Biochemist: The target is an ArnR1-like winged helix-turn-helix domain-containing protein from Methanomicrobiales, possibly just one domain of it.

Its sequence is: MSGRRTAFEIYWEILVFCRTPQSFTAIINRCDLNSKTGQEYLRFLVEKGYIVEVAEGDRIRYVATERAGEYTALFSSLYRKLFDAPPRFKL

The starting binder is an antibody Fv: VH: EVQLVESGGGLVQPGGSLRLSCAASGFTFDNYEDHWVRQAPGKGLEWVARISSETGLIRYADSVKGRFTISADTSKNTAYLQMNSLRAEDTAVYYCARGPLSDEEGNTFRLYWGQGTLVTVSS VL: DIQMTQSPSSLSASVGDRVTITCRASQDISFRGLNGLAWYQQKPGKAPKLLIYWASNLQSGVPSRFSGSGSGTDFTLTISSLQPEDFATYYCQQYLLLPWTFGQGTKVEIK

Where is the site?

Structural biologist: It spans the strands from Val52 to Val63, their connecting turn at Gly57 and Asp58, nearby Pro21, and helical residues including Phe24, Gln39, Leu42 and Arg43. Every structure and binding outcome here comes from computation, not experiment. H: and L: mark the binder's heavy and light chains, each numbered sequentially, and unprefixed residues are the target's.

Biochemist: Each trial is compared with the parent sequence, the best design so far. What does H:E54R do?

Structural biologist: H:Glu54 rests against Phe24 and makes a backbone hydrogen bond to Gln39. With arginine, the design ranks worse. It has no reliable pose, so I can only suggest that a longer, positive side chain fits poorly beside these helices.

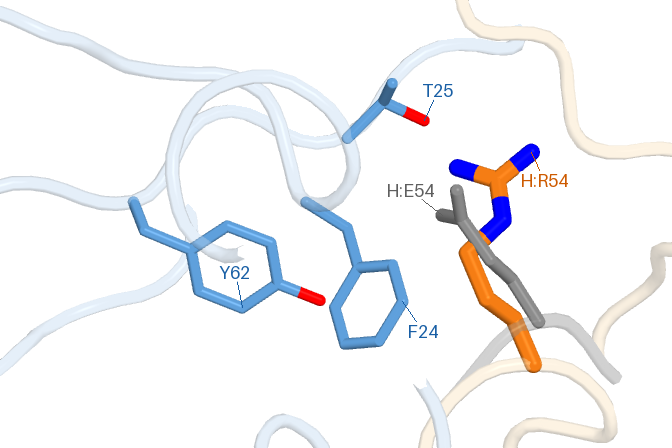
H:E54R is shown near Phe24, Thr25 and Tyr62, with the old side chain gray, the new one orange and target residues blue. Each close-up shows one of several predicted models, with close polar atoms joined by dashes; the discussion ignores those that don't recur across predictions.

Biochemist: What about L:R32N?

Structural biologist: L:Arg32 touches Pro21 and forms a salt bridge with Glu56, though it also lies near the positive Arg61. Predicted affinity is far lower, and the binder's placement becomes uncertain. Short, neutral asparagine cannot form that salt bridge, which is the likely cost.

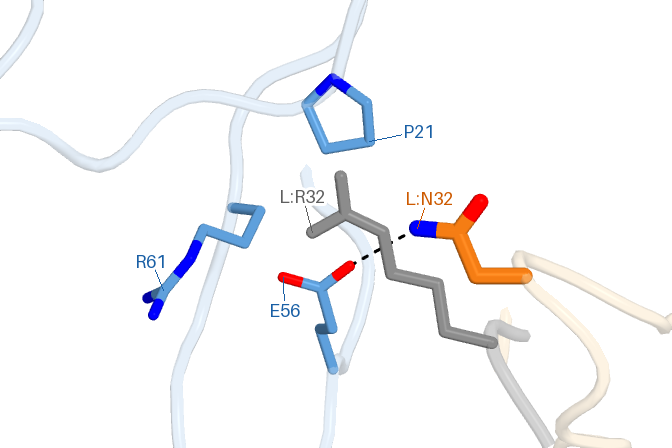
L:R32N is shown with Pro21, Glu56 and Arg61.

Biochemist: And two tyrosines in that loop, L:F31Y/R32Y?

Structural biologist: L:Phe31 lies against Pro21, Val54, Glu56 and Arg61, beside the L:Arg32 salt bridge. This variant is predicted to bind far more weakly. No dependable pose emerges. Losing the charge may be enough, but the two edits cannot be separated.

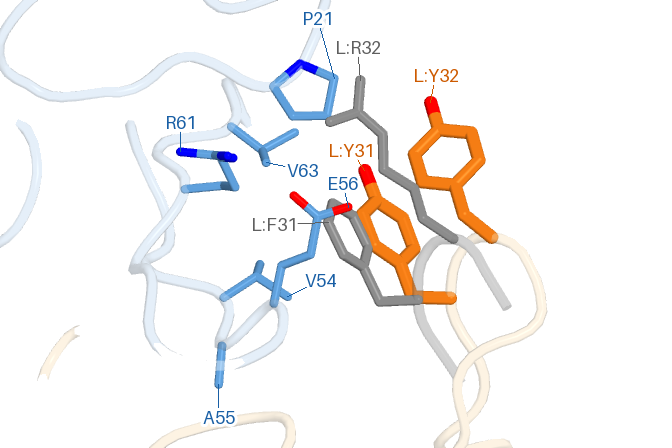
L:F31Y/R32Y is laid onto the parent's pose, near Pro21, Val54, Glu56 and Arg61.

Biochemist: What happens with L:L34N?

Structural biologist: L:Leu34 leans on Glu56. Predicted binding is improved, so this edit joins the parent sequence. The asparagine makes no lasting target contact. Removing a greasy group from beside a charged one may help, but the contacts alone don't explain the gain.

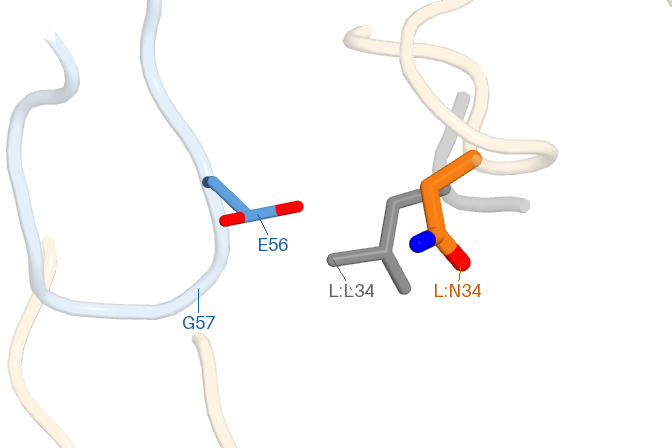
L:L34N is shown with Glu56 and Gly57.

Biochemist: How does H:T108A/L:F31M fare?

Structural biologist: H:Thr108 shares a backbone hydrogen bond with Asp58, and L:Phe31 now touches Val63 as well as its earlier partners. The modelled interaction gets weaker. Alanine keeps the backbone bond, while methionine holds only Val54 and Glu56. H:Asn107 and H:Phe109 gain contacts around the turn, but I suspect the lost aromatic packing outweighs them, although neither edit is tried alone.

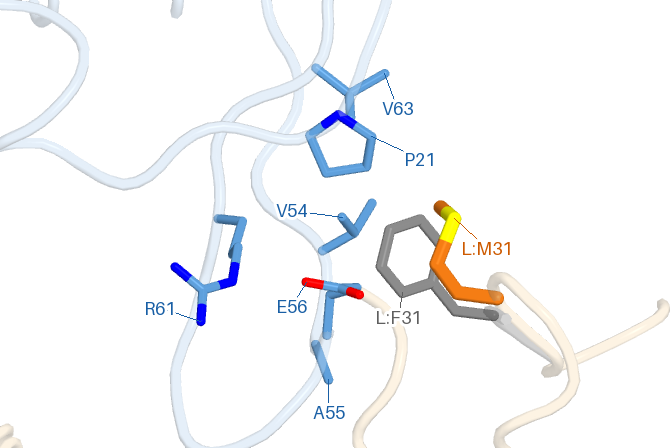
L:F31M is shown with Pro21, Val54, Glu56, Arg61 and Val63.

Biochemist: What about H:G99R/E105S, in CDR-H3?

Structural biologist: Neither H:Gly99 nor H:Glu105 has a steady partner on the target. The variant ranks far better, and both edits are carried forward. H:Arg99 hydrogen-bonds to the backbone of Gly57 and Arg59, while H:Ser105 stays free of the target. H:Leu101 also settles against Arg59 and Ile60, and H:Leu57 reaches Glu53. Arginine suits a turn because it can donate hydrogen bonds to exposed carbonyls, so it is the likelier contributor, though this pair cannot establish that.

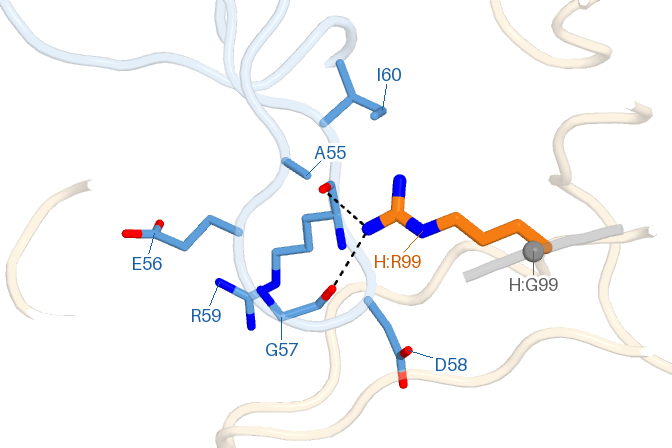
H:G99R is shown with the target segment from Ala55 to Ile60.

Biochemist: What does H:R99I do to that parent sequence?

Structural biologist: It replaces the side chain bonded to the Gly57 and Arg59 backbone. Predicted affinity is lower. Isoleucine finds no stable partner, and neighbouring contacts shift, with H:Leu101 moving from Arg59 to Asp58. Hydrophobic bulk apparently cannot stand in for those hydrogen bonds.

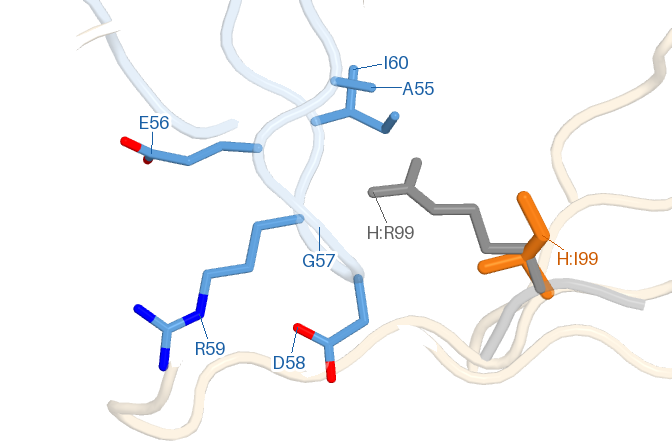
H:R99I is shown with Gly57, Asp58, Arg59 and their neighbours.

Biochemist: And a small polar residue, H:R99S?

Structural biologist: The same backbone bonds are at stake, and predicted binding is greatly reduced. Serine makes no persistent contact, probably because its hydroxyl cannot reach the turn. Both replacements retain H:Ser105, so the arginine itself matters, and it stays.

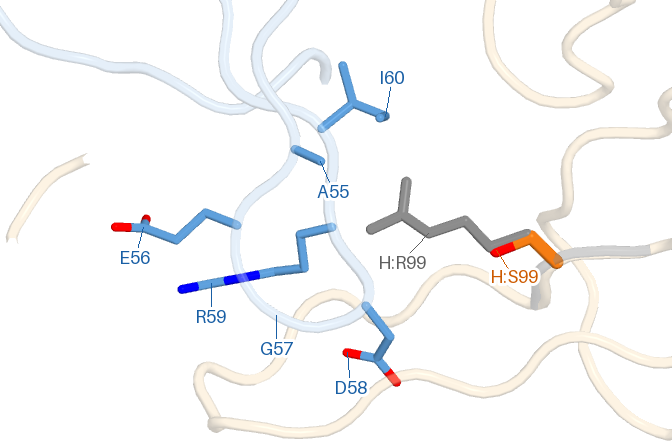
H:R99S is shown with target residues Ala55 through Ile60.

Biochemist: How about L:L96F, in CDR-L3?

Structural biologist: L:Leu96 sits on Val54 and pairs its backbone with Ala55. The design ranks worse. Phenylalanine preserves both interactions, but others rearrange: an H:Asp103 salt bridge to Arg61 is among the gains, while H:Leu101 leaves Arg59 and L:Trp54 leaves Ala55. The larger ring may disturb the fit, though the contacts give no clear cause.

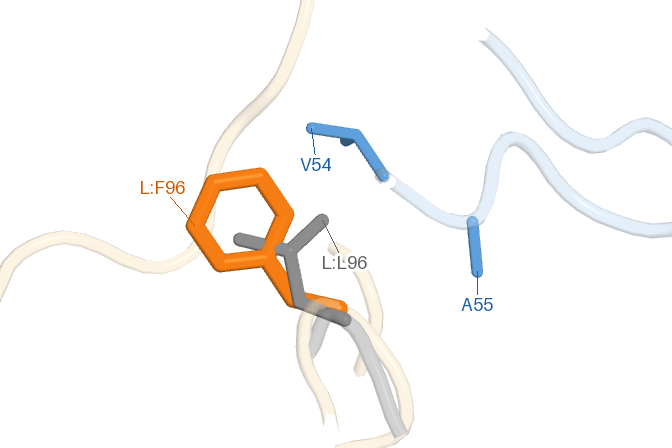
L:L96F is shown with Val54 and Ala55.

Biochemist: What comes of H:E104D/T108Q?

Structural biologist: H:Glu104 only grazes Arg59, and H:Thr108 hydrogen-bonds to Asp58. Predicted binding is essentially unchanged, so the parent sequence stays. The aspartate has no steady contact, and the glutamine bonds to Asp58 backbone to backbone. Nearby contacts come and go, including a new bond from H:Ser105 to Asp58, which suggests this stretch can adjust.

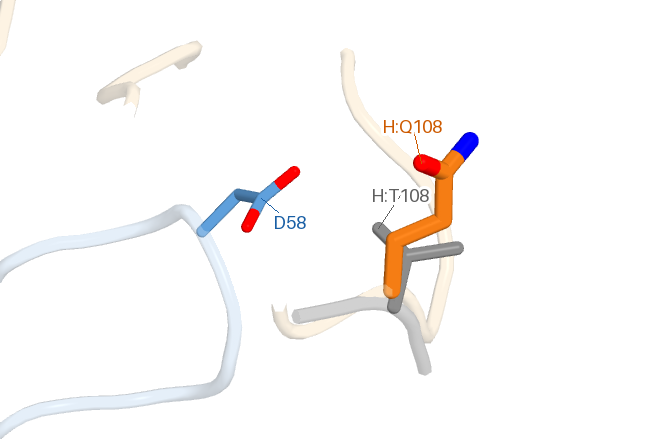
H:T108Q is shown with Asp58.

Biochemist: And L:W54L/Y95F?

Structural biologist: L:Trp54 covers Ala55, Glu56 and Gly57, while L:Tyr95 just brushes Ala55. The pair ranks about the same and is not kept. Leucine retains only a faint touch on Gly57, whereas phenylalanine presses against Ala55. Amid other shifts, one change may offset the other, or neither may matter much.

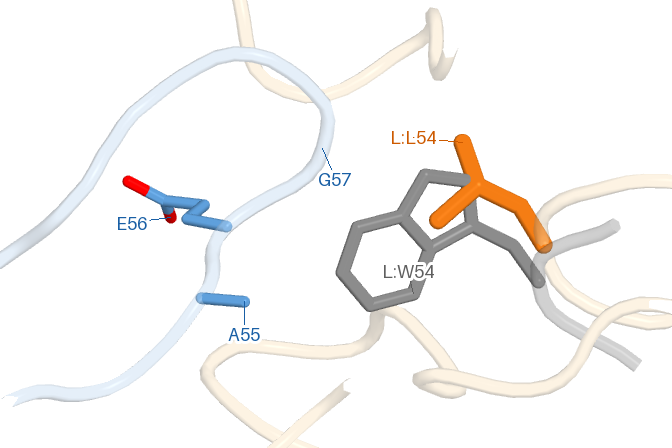
L:W54L is shown with Ala55, Glu56 and Gly57.

Biochemist: What does L:R32K do?

Structural biologist: L:Arg32 still touches Pro21 and pairs with Glu56, close to Arg61. Predicted affinity is about the same, and the parent sequence keeps arginine. Lysine reproduces those contacts. Taken with the asparagine and tyrosine variants, this points to positive charge as the important property here.

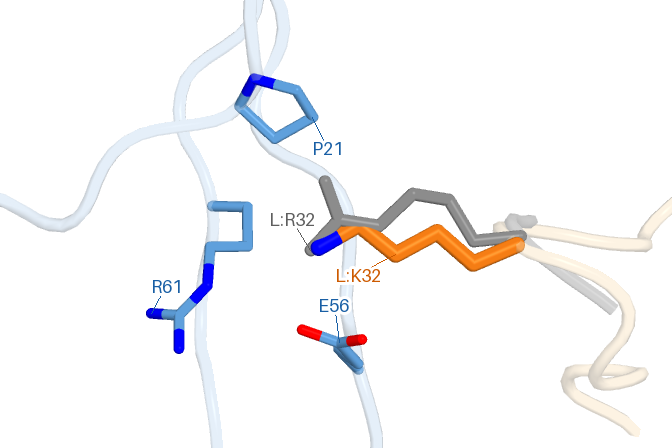
L:R32K is shown with Pro21, Glu56 and Arg61.

Biochemist: What about H:R50E?

Structural biologist: H:Arg50 forms a salt bridge with Glu53. The modelled interaction gets far weaker. The binder adopts a different pose, with H:Glu50 near another acid, Glu66. Turning attraction to Glu53 into repulsion plausibly makes the original arrangement unfavorable.

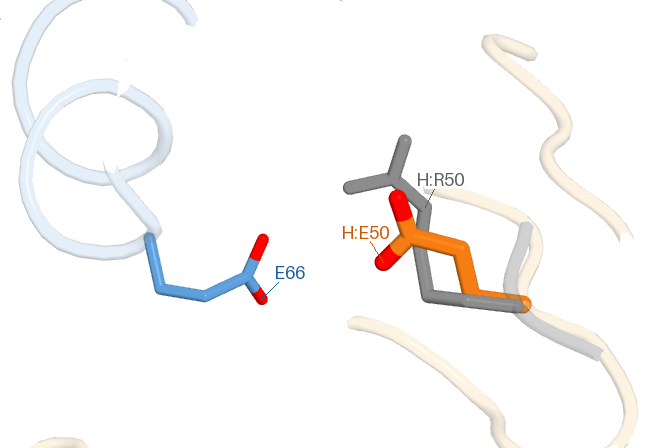
H:R50E is shown near Glu66, with the old binder laid onto the new pose.

Biochemist: How does H:F109I turn out?

Structural biologist: H:Phe109 has only a marginal contact with Asp58. The variant is predicted to bind more weakly. Isoleucine has no steady target contact, H:Arg99 and H:Leu101 lose their hold on Arg59, and H:Thr108 loses its hydrogen bond to Asp58. The ring may support the loop shape that positions those residues.

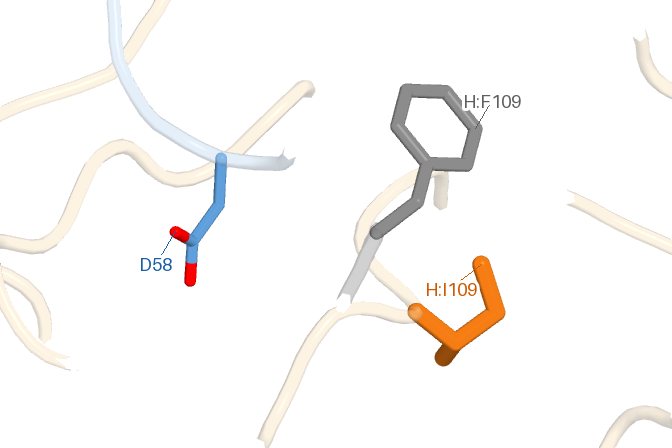
H:F109I is shown with Asp58.

Biochemist: And H:L57S/R99K?

Structural biologist: H:Leu57 nestles against Leu42, Arg43 and Glu53, while H:Arg99 holds the backbone at the turn. This ranks far worse, with no trustworthy pose. Serine offers little hydrophobic surface, and lysine lacks arginine's broad hydrogen-bonding head, so either or both could be responsible.

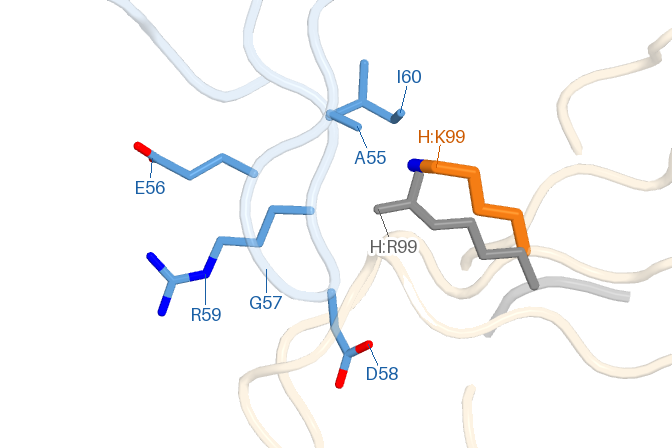
H:R99K is laid onto the parent's pose, beside Ala55 through Ile60.

Biochemist: What happens with H:L57R/R110K?

Structural biologist: H:Leu57 has those same partners, and H:Arg110 engages Asp58 through a salt bridge and a backbone hydrogen bond. Predicted affinity is far lower, and the complex cannot be placed with confidence. Arginine near Arg43 may be repelled, and lysine may meet Asp58 less well, but neither effect is isolated.

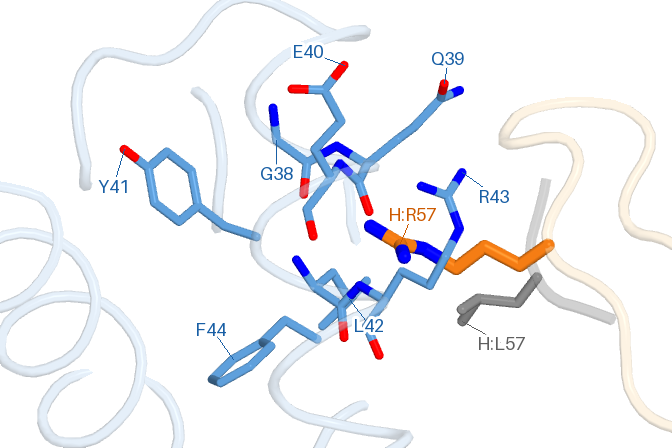
H:L57R is laid onto the parent's pose, beside Gln39, Leu42, Arg43 and their neighbours.

Biochemist: Which design is best overall?

Structural biologist: The one carrying L:L34N and H:G99R/E105S. It ranks far better than the start, and its interface is predicted with confidence.

Its sequence is: VH: EVQLVESGGGLVQPGGSLRLSCAASGFTFDNYEDHWVRQAPGKGLEWVARISSETGLIRYADSVKGRFTISADTSKNTAYLQMNSLRAEDTAVYYCARRPLSDESGNTFRLYWGQGTLVTVSS VL: DIQMTQSPSSLSASVGDRVTITCRASQDISFRGNNGLAWYQQKPGKAPKLLIYWASNLQSGVPSRFSGSGSGTDFTLTISSLQPEDFATYYCQQYLLLPWTFGQGTKVEIK

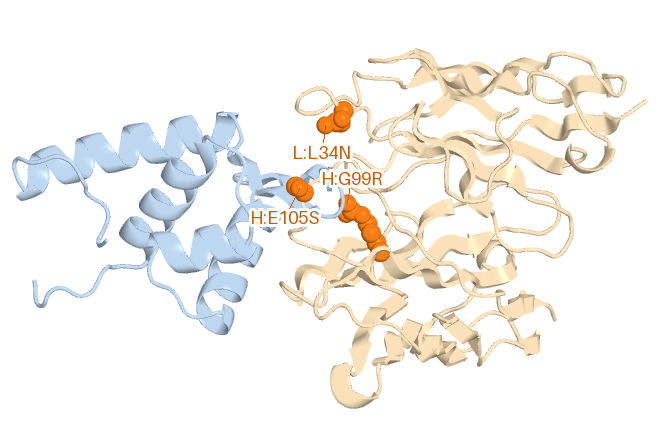
The final complex is shown with the target pale blue, the binder pale orange and side chains that differ from the start as orange spheres.

Biochemist: So what does this target want from a binder?

Structural biologist: The predictions favor positive side chains facing the acids on its strands: H:Arg50 at Glu53, and arginine or lysine at L:32 for Glu56. At the turn they favor H:Arg99, which reaches the backbone of Gly57 and Arg59. H:Arg110 pairs with Asp58, though its separate contribution is untested.

Around those polar contacts, they favor leucine over phenylalanine at L:96, against Val54, and phenylalanine over isoleucine at H:109, perhaps as loop support. L:Phe31 across the strands and H:Leu57 against the helix also look worth keeping, on evidence from paired edits only. Asparagine is preferred to leucine at L:34, while H:104 with H:108, and L:54 with L:95, tolerate the paired changes tried.

For predicted affinity, avoid neutralizing L:32, reversing the charge at H:50 or H:54, or putting a short or hydrophobic side chain at H:99.